A tryptophan on a β-strand, next to a phenylalanine and an arginine, is the most distinctive residue of this site on a DUF559 domain-containing protein from Alphaproteobacteria. Helices rich in polar side chains make up much of the remaining surface. The binder is a nanobody, numbered sequentially along its chain rather than by an antibody scheme. None of these variants has been made or assayed; all structures and binding effects are predictions.

Target: MPIATARTLRKRLTPQEARLWVQLRQLKSRGYHFRRQAPIGRYIVDFVCFGAKIVIEADGGQHGMPDGIAADQQRDAFLRGEGFRVLRFWNSDIDRHFDGVMQTVLDALPPPPVRPD

Starting nanobody: QLQLVESGGGLVQAGGSLRLSCTASGFTNVMGWFRQGPGKEREFVASIPRIGGYTYYADSVKGRFTISRDNAKNTLYLQMNSLKSEDTAVYYCAASNYAFPTGSGEFAYWGKGTRVTVSS

At the start, binder Tyr98 lies against that tryptophan, target Trp90. Binder Ala99 forms a backbone hydrogen bond with target Arg88, and binder Phe100 rests against target Phe89 and nearby helical residues. Each trial modifies the template, meaning the best design so far, and is compared with it.

Trial 1, Y98F, is disfavored by the calculation. In the template, Tyr98 hydrogen-bonds to target Asp59 and lies against Arg88, Phe89 and Trp90. Phenylalanine keeps the ring but lacks the hydroxyl, which suggests that the bond to the carboxylate matters. The variant cannot be placed reliably, so its own contacts are unknown.

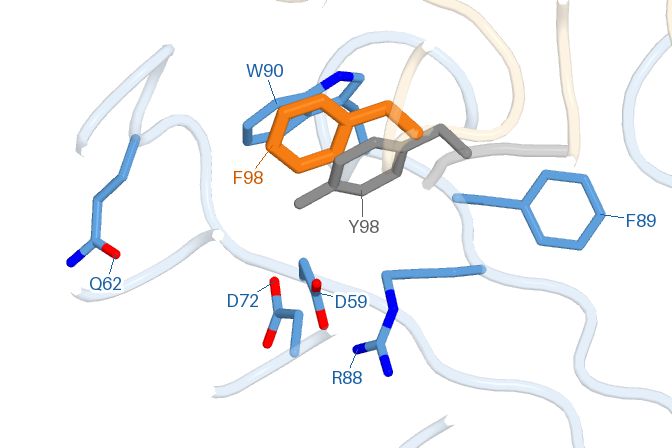
Y98F laid onto the template's pose, with the old side chain gray, the new one orange, and target residues including Asp59, Arg88 and Trp90 blue. Throughout, dashed lines are the polar contacts of just the one model drawn; the text counts only contacts that most of the models share.

Trial 2 combines G52N/Y54F/Y98T, and predicted affinity decreases. Beforehand, binder Gly52 grazes target Asp107, and binder Tyr54 rests on target Gly100 and Gln103; afterward, the pose is uncertain. Threonine is probably too short to do the work of Tyr98, although the effects of the three replacements cannot be separated.

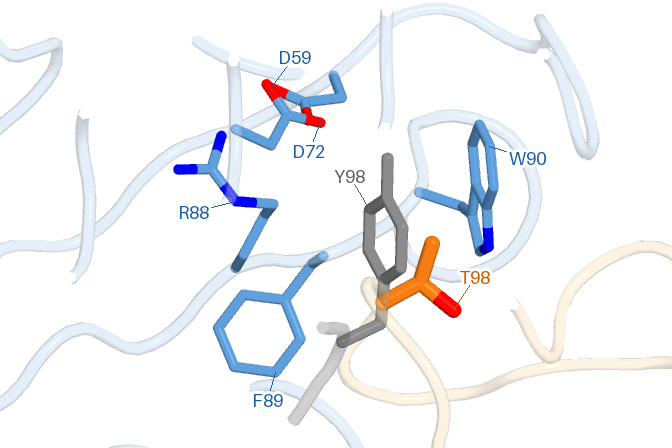
Y98T overlaid on the template's pose, near target Asp59, Asp72, Arg88, Phe89 and Trp90.

With Y98W in trial 3, predicted affinity decreases. No dependable binding mode emerges. The indole is bulkier than tyrosine and has no hydroxyl to offer target Asp59, so aromatic character alone appears insufficient.

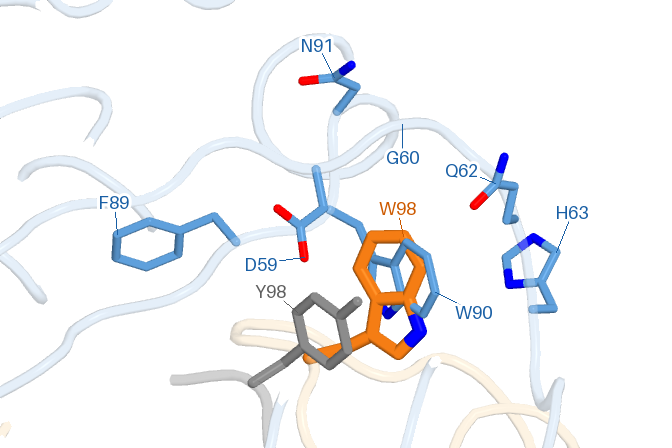
Y98W overlaid on the template's pose, near target Asp59, His63, Phe89 and Trp90.

Trial 4 makes F27T, which the calculation disfavors. Binder Phe27 lies against target Arg80, whose long side chain and flat, charged tip suit an aromatic partner. Threonine offers much less surface, a plausible cause of the loss, though the variant's position is unresolved.

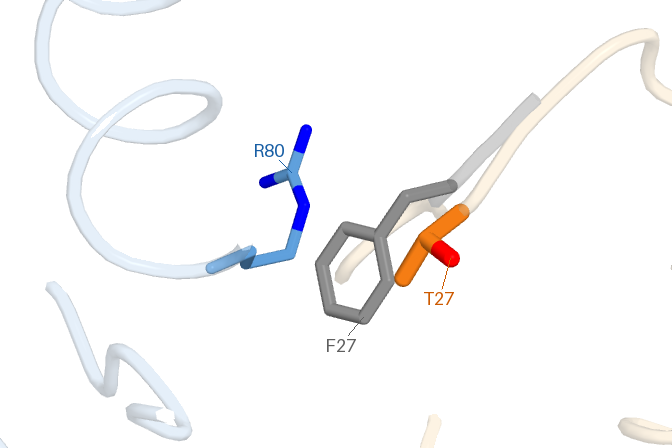
F27T overlaid on the template's pose, beside target Arg80.

F27Q, in trial 5, is also disfavored. Glutamine is longer than threonine, yet again no reliable complex results. Neither polar side chain seems able to stand in for the ring against target Arg80.

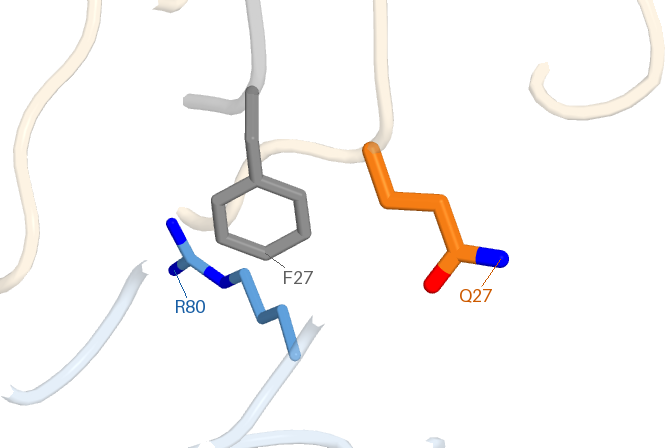
F27Q beside target Arg80.

In trial 6, Y98G decreases predicted affinity. Glycine removes both the ring that meets target Trp90 and the hydroxyl that reaches Asp59, and it may loosen the loop. The variant has no well-defined pose.

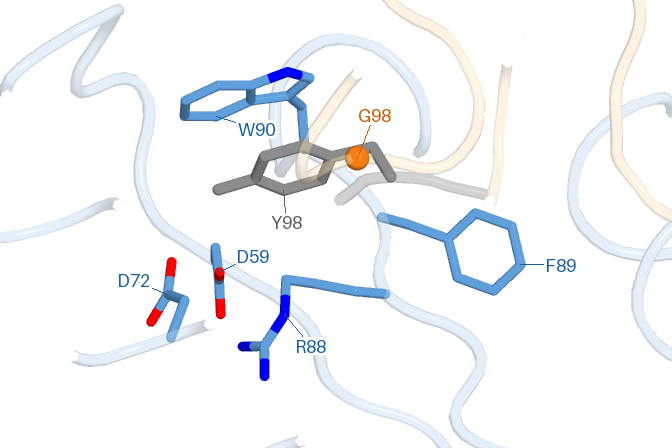
Y98G overlaid on the template's pose, near target Asp59, Arg88, Phe89 and Trp90.

Trial 7, N29R/A99E/Y109F, leaves predicted affinity about level and is not kept. Where binder Asn29 only brushes target Val86, Arg29 bonds to that residue's backbone and forms a salt bridge with target Asp76, but also approaches the positive Arg80 and Arg88. Binder Glu99 retains alanine's backbone bond and its packing with target Leu87 and Phe89. Binder Phe109 trades a hydrogen bond to target Gln73 for packing against Ile69 and Gln73. Elsewhere, binder Thr102 gains a bond to target Asp93, and binder Tyr54 leaves target Gly100. Gains and costs may cancel.

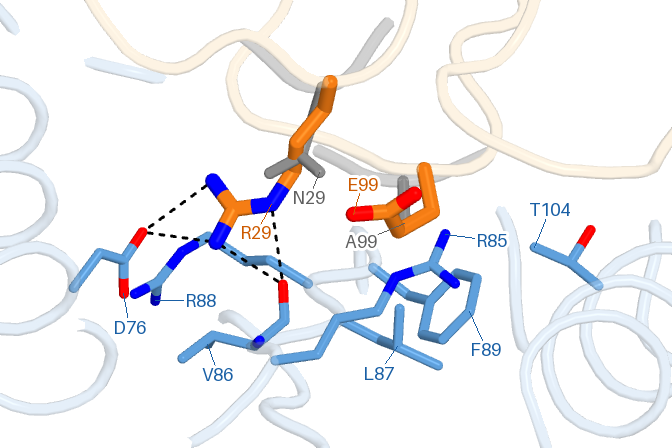
A99E and N29R with target Asp76, Val86, Leu87, Arg88 and Phe89.

Trial 8, N29D, is favored by the calculation and becomes the template. Like asparagine, Asp29 makes only glancing contact with target Val86, so the contacts do not explain the gain. Longer-range attraction to target Arg80 and Arg88 is possible, although the acidic Asp76 is also in the vicinity.

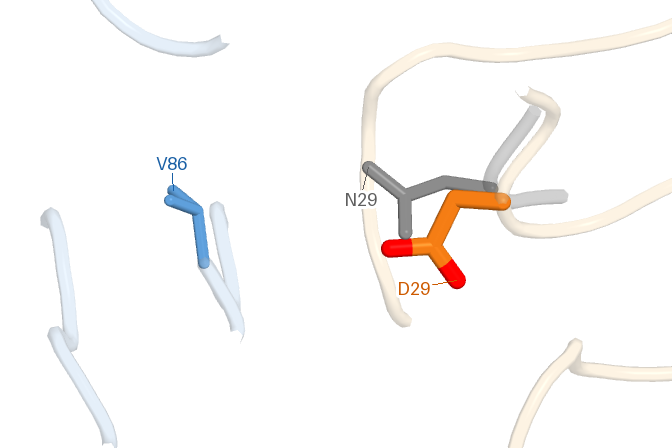
N29D beside target Val86.

For F27E/Y98V/Y109Q in trial 9, predicted affinity decreases sharply. The binder loses the rings at positions 27 and 98, each already costly to replace alone, along with the tyrosine that bonds to target Gln73. Its placement becomes uncertain, and each replacement's share of the loss is unknown.

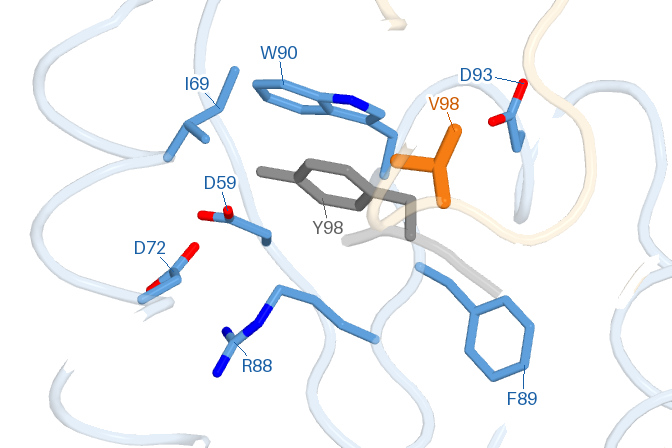
Y98V overlaid on the template's pose, near target Asp59, Asp72, Arg88 and Trp90.

Trial 10 introduces G103E, with essentially no change in predicted affinity. Binder Gly103 has no persistent partner, whereas Glu103 forms a salt bridge with target Arg96. The pairing may only repay the cost of shedding water and ordering the side chains. The template keeps glycine.

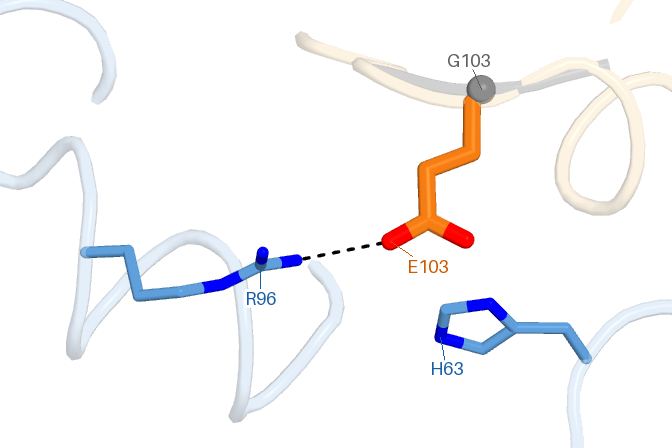
G103E with target His63 and Arg96.

S104V, in trial 11, is disfavored. Neither serine nor valine holds a lasting contact with the target, so the interface offers no explanation. A branched, nonpolar side chain may suit this part of the binder's loop poorly.

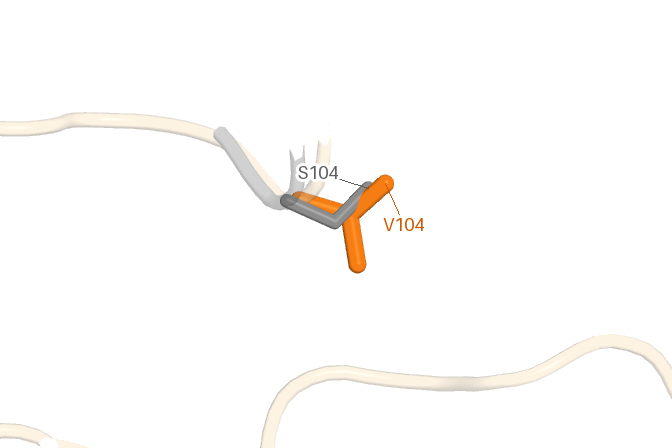
S104V, with no target residue close enough to be drawn.

Trial 12 combines G53S/N97T/P101G; predicted affinity increases greatly, and all three enter the template. Their own contacts hardly change. Binder Ser53 keeps the backbone hydrogen bond to target Asp107, binder Thr97 still skims target Gln73 and Arg88 but no longer Ile69, and binder Gly101 grazes target Asp93 as proline does. Elsewhere, binder Tyr98 gains a hydrogen bond to target Asp72, binder Tyr56 settles against target His97, and binder Thr102 loses its packing with target Asp93. Replacements flanking binder residues 98 to 100 may let that segment seat better, but this trial isolates none of them.

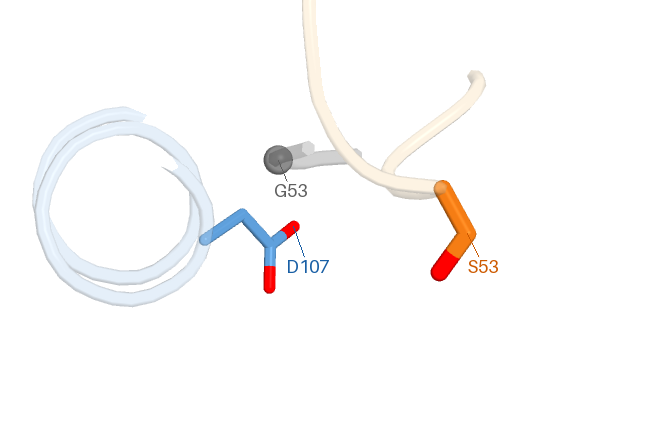
G53S beside target Asp107, with the old binder laid onto the new pose.

Trial 13 makes the reversion S53G, and predicted affinity increases, giving a new template. The bond to target Asp107 persists, since it needs only the binder's backbone, while binder Tyr56 loses its packing against target His97. Neither the serine nor that packing therefore seems necessary for the previous gain, which points to N97T, P101G or both. Glycine may simply fit the local backbone shape better.

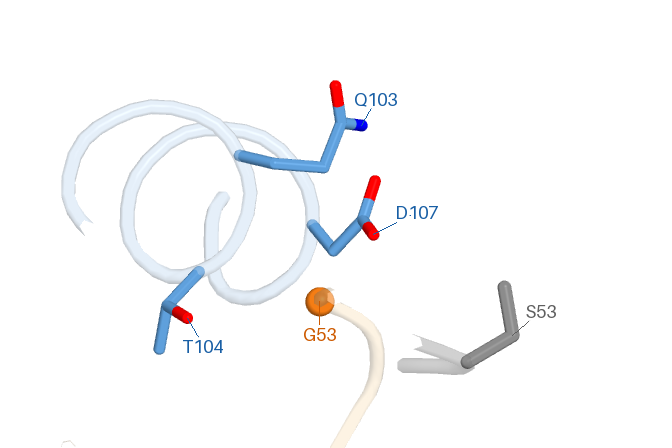
S53G near target Gln103, Thr104 and Asp107, with the old binder laid onto the new pose.

Trial 14, I51Q/G53Q/Y54T, is neither favored nor disfavored, and the template stands. Binder Ile51 is by now only in marginal contact, whereas Gln51 hydrogen-bonds to target Arg85 and lies against it and Ala108. Binder Arg50 also meets Arg85. Binder Gln53 loses the backbone bond to target Asp107, but binder Thr54 bonds to that aspartate, keeping contact with target Gln103 while giving up Gly100. One set of contacts appears to replace another of similar worth.

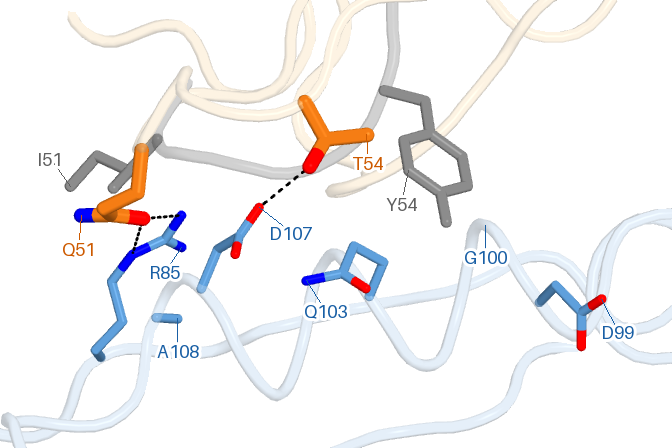
Y54T and I51Q with target Arg85, Gly100, Gln103, Asp107 and Ala108.

With D29Y in trial 15, predicted affinity decreases. Binder Tyr29 hydrogen-bonds to target Asp76 and Arg80, where aspartate merely brushes Val86, so the contacts alone would suggest the opposite. Losing the negative charge or accommodating the ring may cost more than these bonds return.

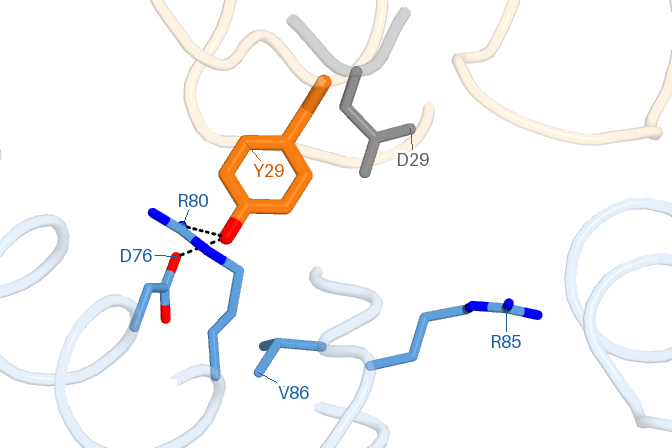
D29Y with target Asp76, Arg80, Arg85 and Val86.

Trial 16, Y54S/Y56H/F100N, is strongly disfavored. In the template, Phe100 nestles among target Phe89, Asp93, His97, Gly100 and Val101, while binder Tyr54 covers target Gly100 and Gln103 and binder Tyr56 makes only light contact. The variant has no trustworthy pose. Putting a small amide into the partly hydrophobic seat of Phe100 is a likely cause, though that replacement is not tested alone.

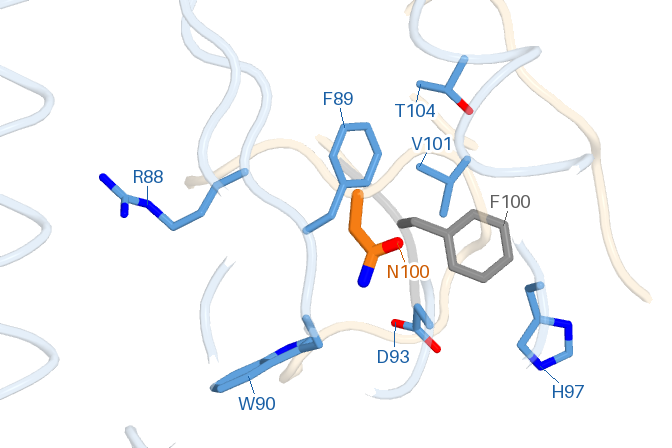
F100N overlaid on the template's pose, near target Phe89, Asp93, His97 and Val101.

In trial 17, E106Y brings a large decrease in predicted affinity. Binder Glu106 lies against target Trp90, close to the like charge of Asp93. Tyrosine removes that apparent repulsion, contacts both residues and hydrogen-bonds to target Ser92, so the contacts do not account for the loss. Glutamate may instead help maintain the shape of the binder's loop.

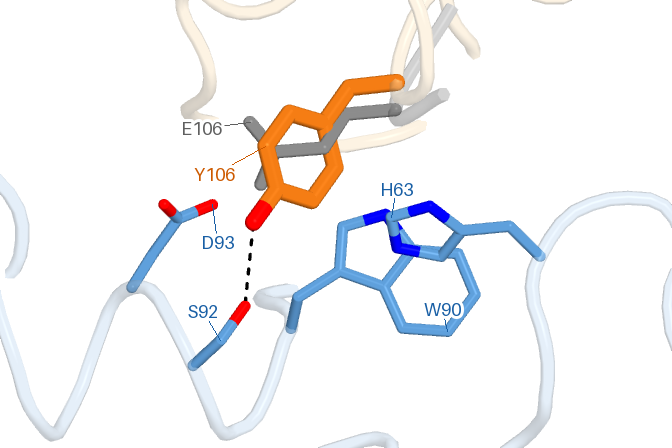
E106Y with target His63, Trp90, Ser92 and Asp93.

The best design overall is the template from trial 13, which differs from the start by N29D/N97T/P101G. Its predicted affinity is far higher than that of the starting nanobody, and its interface is modelled with confidence.

Final nanobody: QLQLVESGGGLVQAGGSLRLSCTASGFTDVMGWFRQGPGKEREFVASIPRIGGYTYYADSVKGRFTISRDNAKNTLYLQMNSLKSEDTAVYYCAASTYAFGTGSGEFAYWGKGTRVTVSS

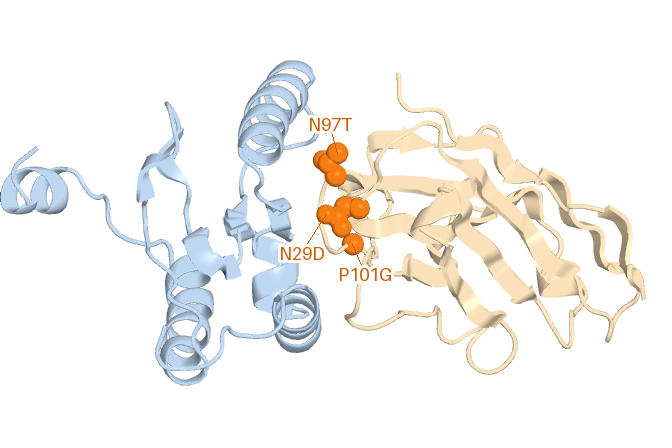
The whole final complex, with the target pale blue, the binder pale orange and the side chains that differ from the start as orange spheres.

Against this target, the predictions favor an interface built around binder residues 98 to 100. Position 98 calls for tyrosine, with its ring against target Arg88, Phe89 and Trp90 and its hydroxyl available to Asp59 and Asp72; even other aromatics fall short. Position 99 pairs with target Arg88 through the backbone, and alanine suffices. Phenylalanine suits position 100, beside target Phe89 and Val101, though the evidence comes from contacts and a combined replacement. Thr97 and Gly101, tested only together, are the favored flanks.

Around this core, the calculation prefers aspartate at binder position 29, glycine at 53 with its backbone bonded to target Asp107, serine at 104, and glutamate at 106 against target Trp90. Binder Tyr54 and Tyr109 add contacts with the target's helices, but both can be exchanged in some combinations without net loss. The predictions weigh against polar replacements for binder Phe27, even though it is not among the main final contacts, and against valine at 104 or tyrosine at 29 or 106. An added hydrogen bond or salt bridge at the edge of this site is not, by itself, a reason to expect higher affinity.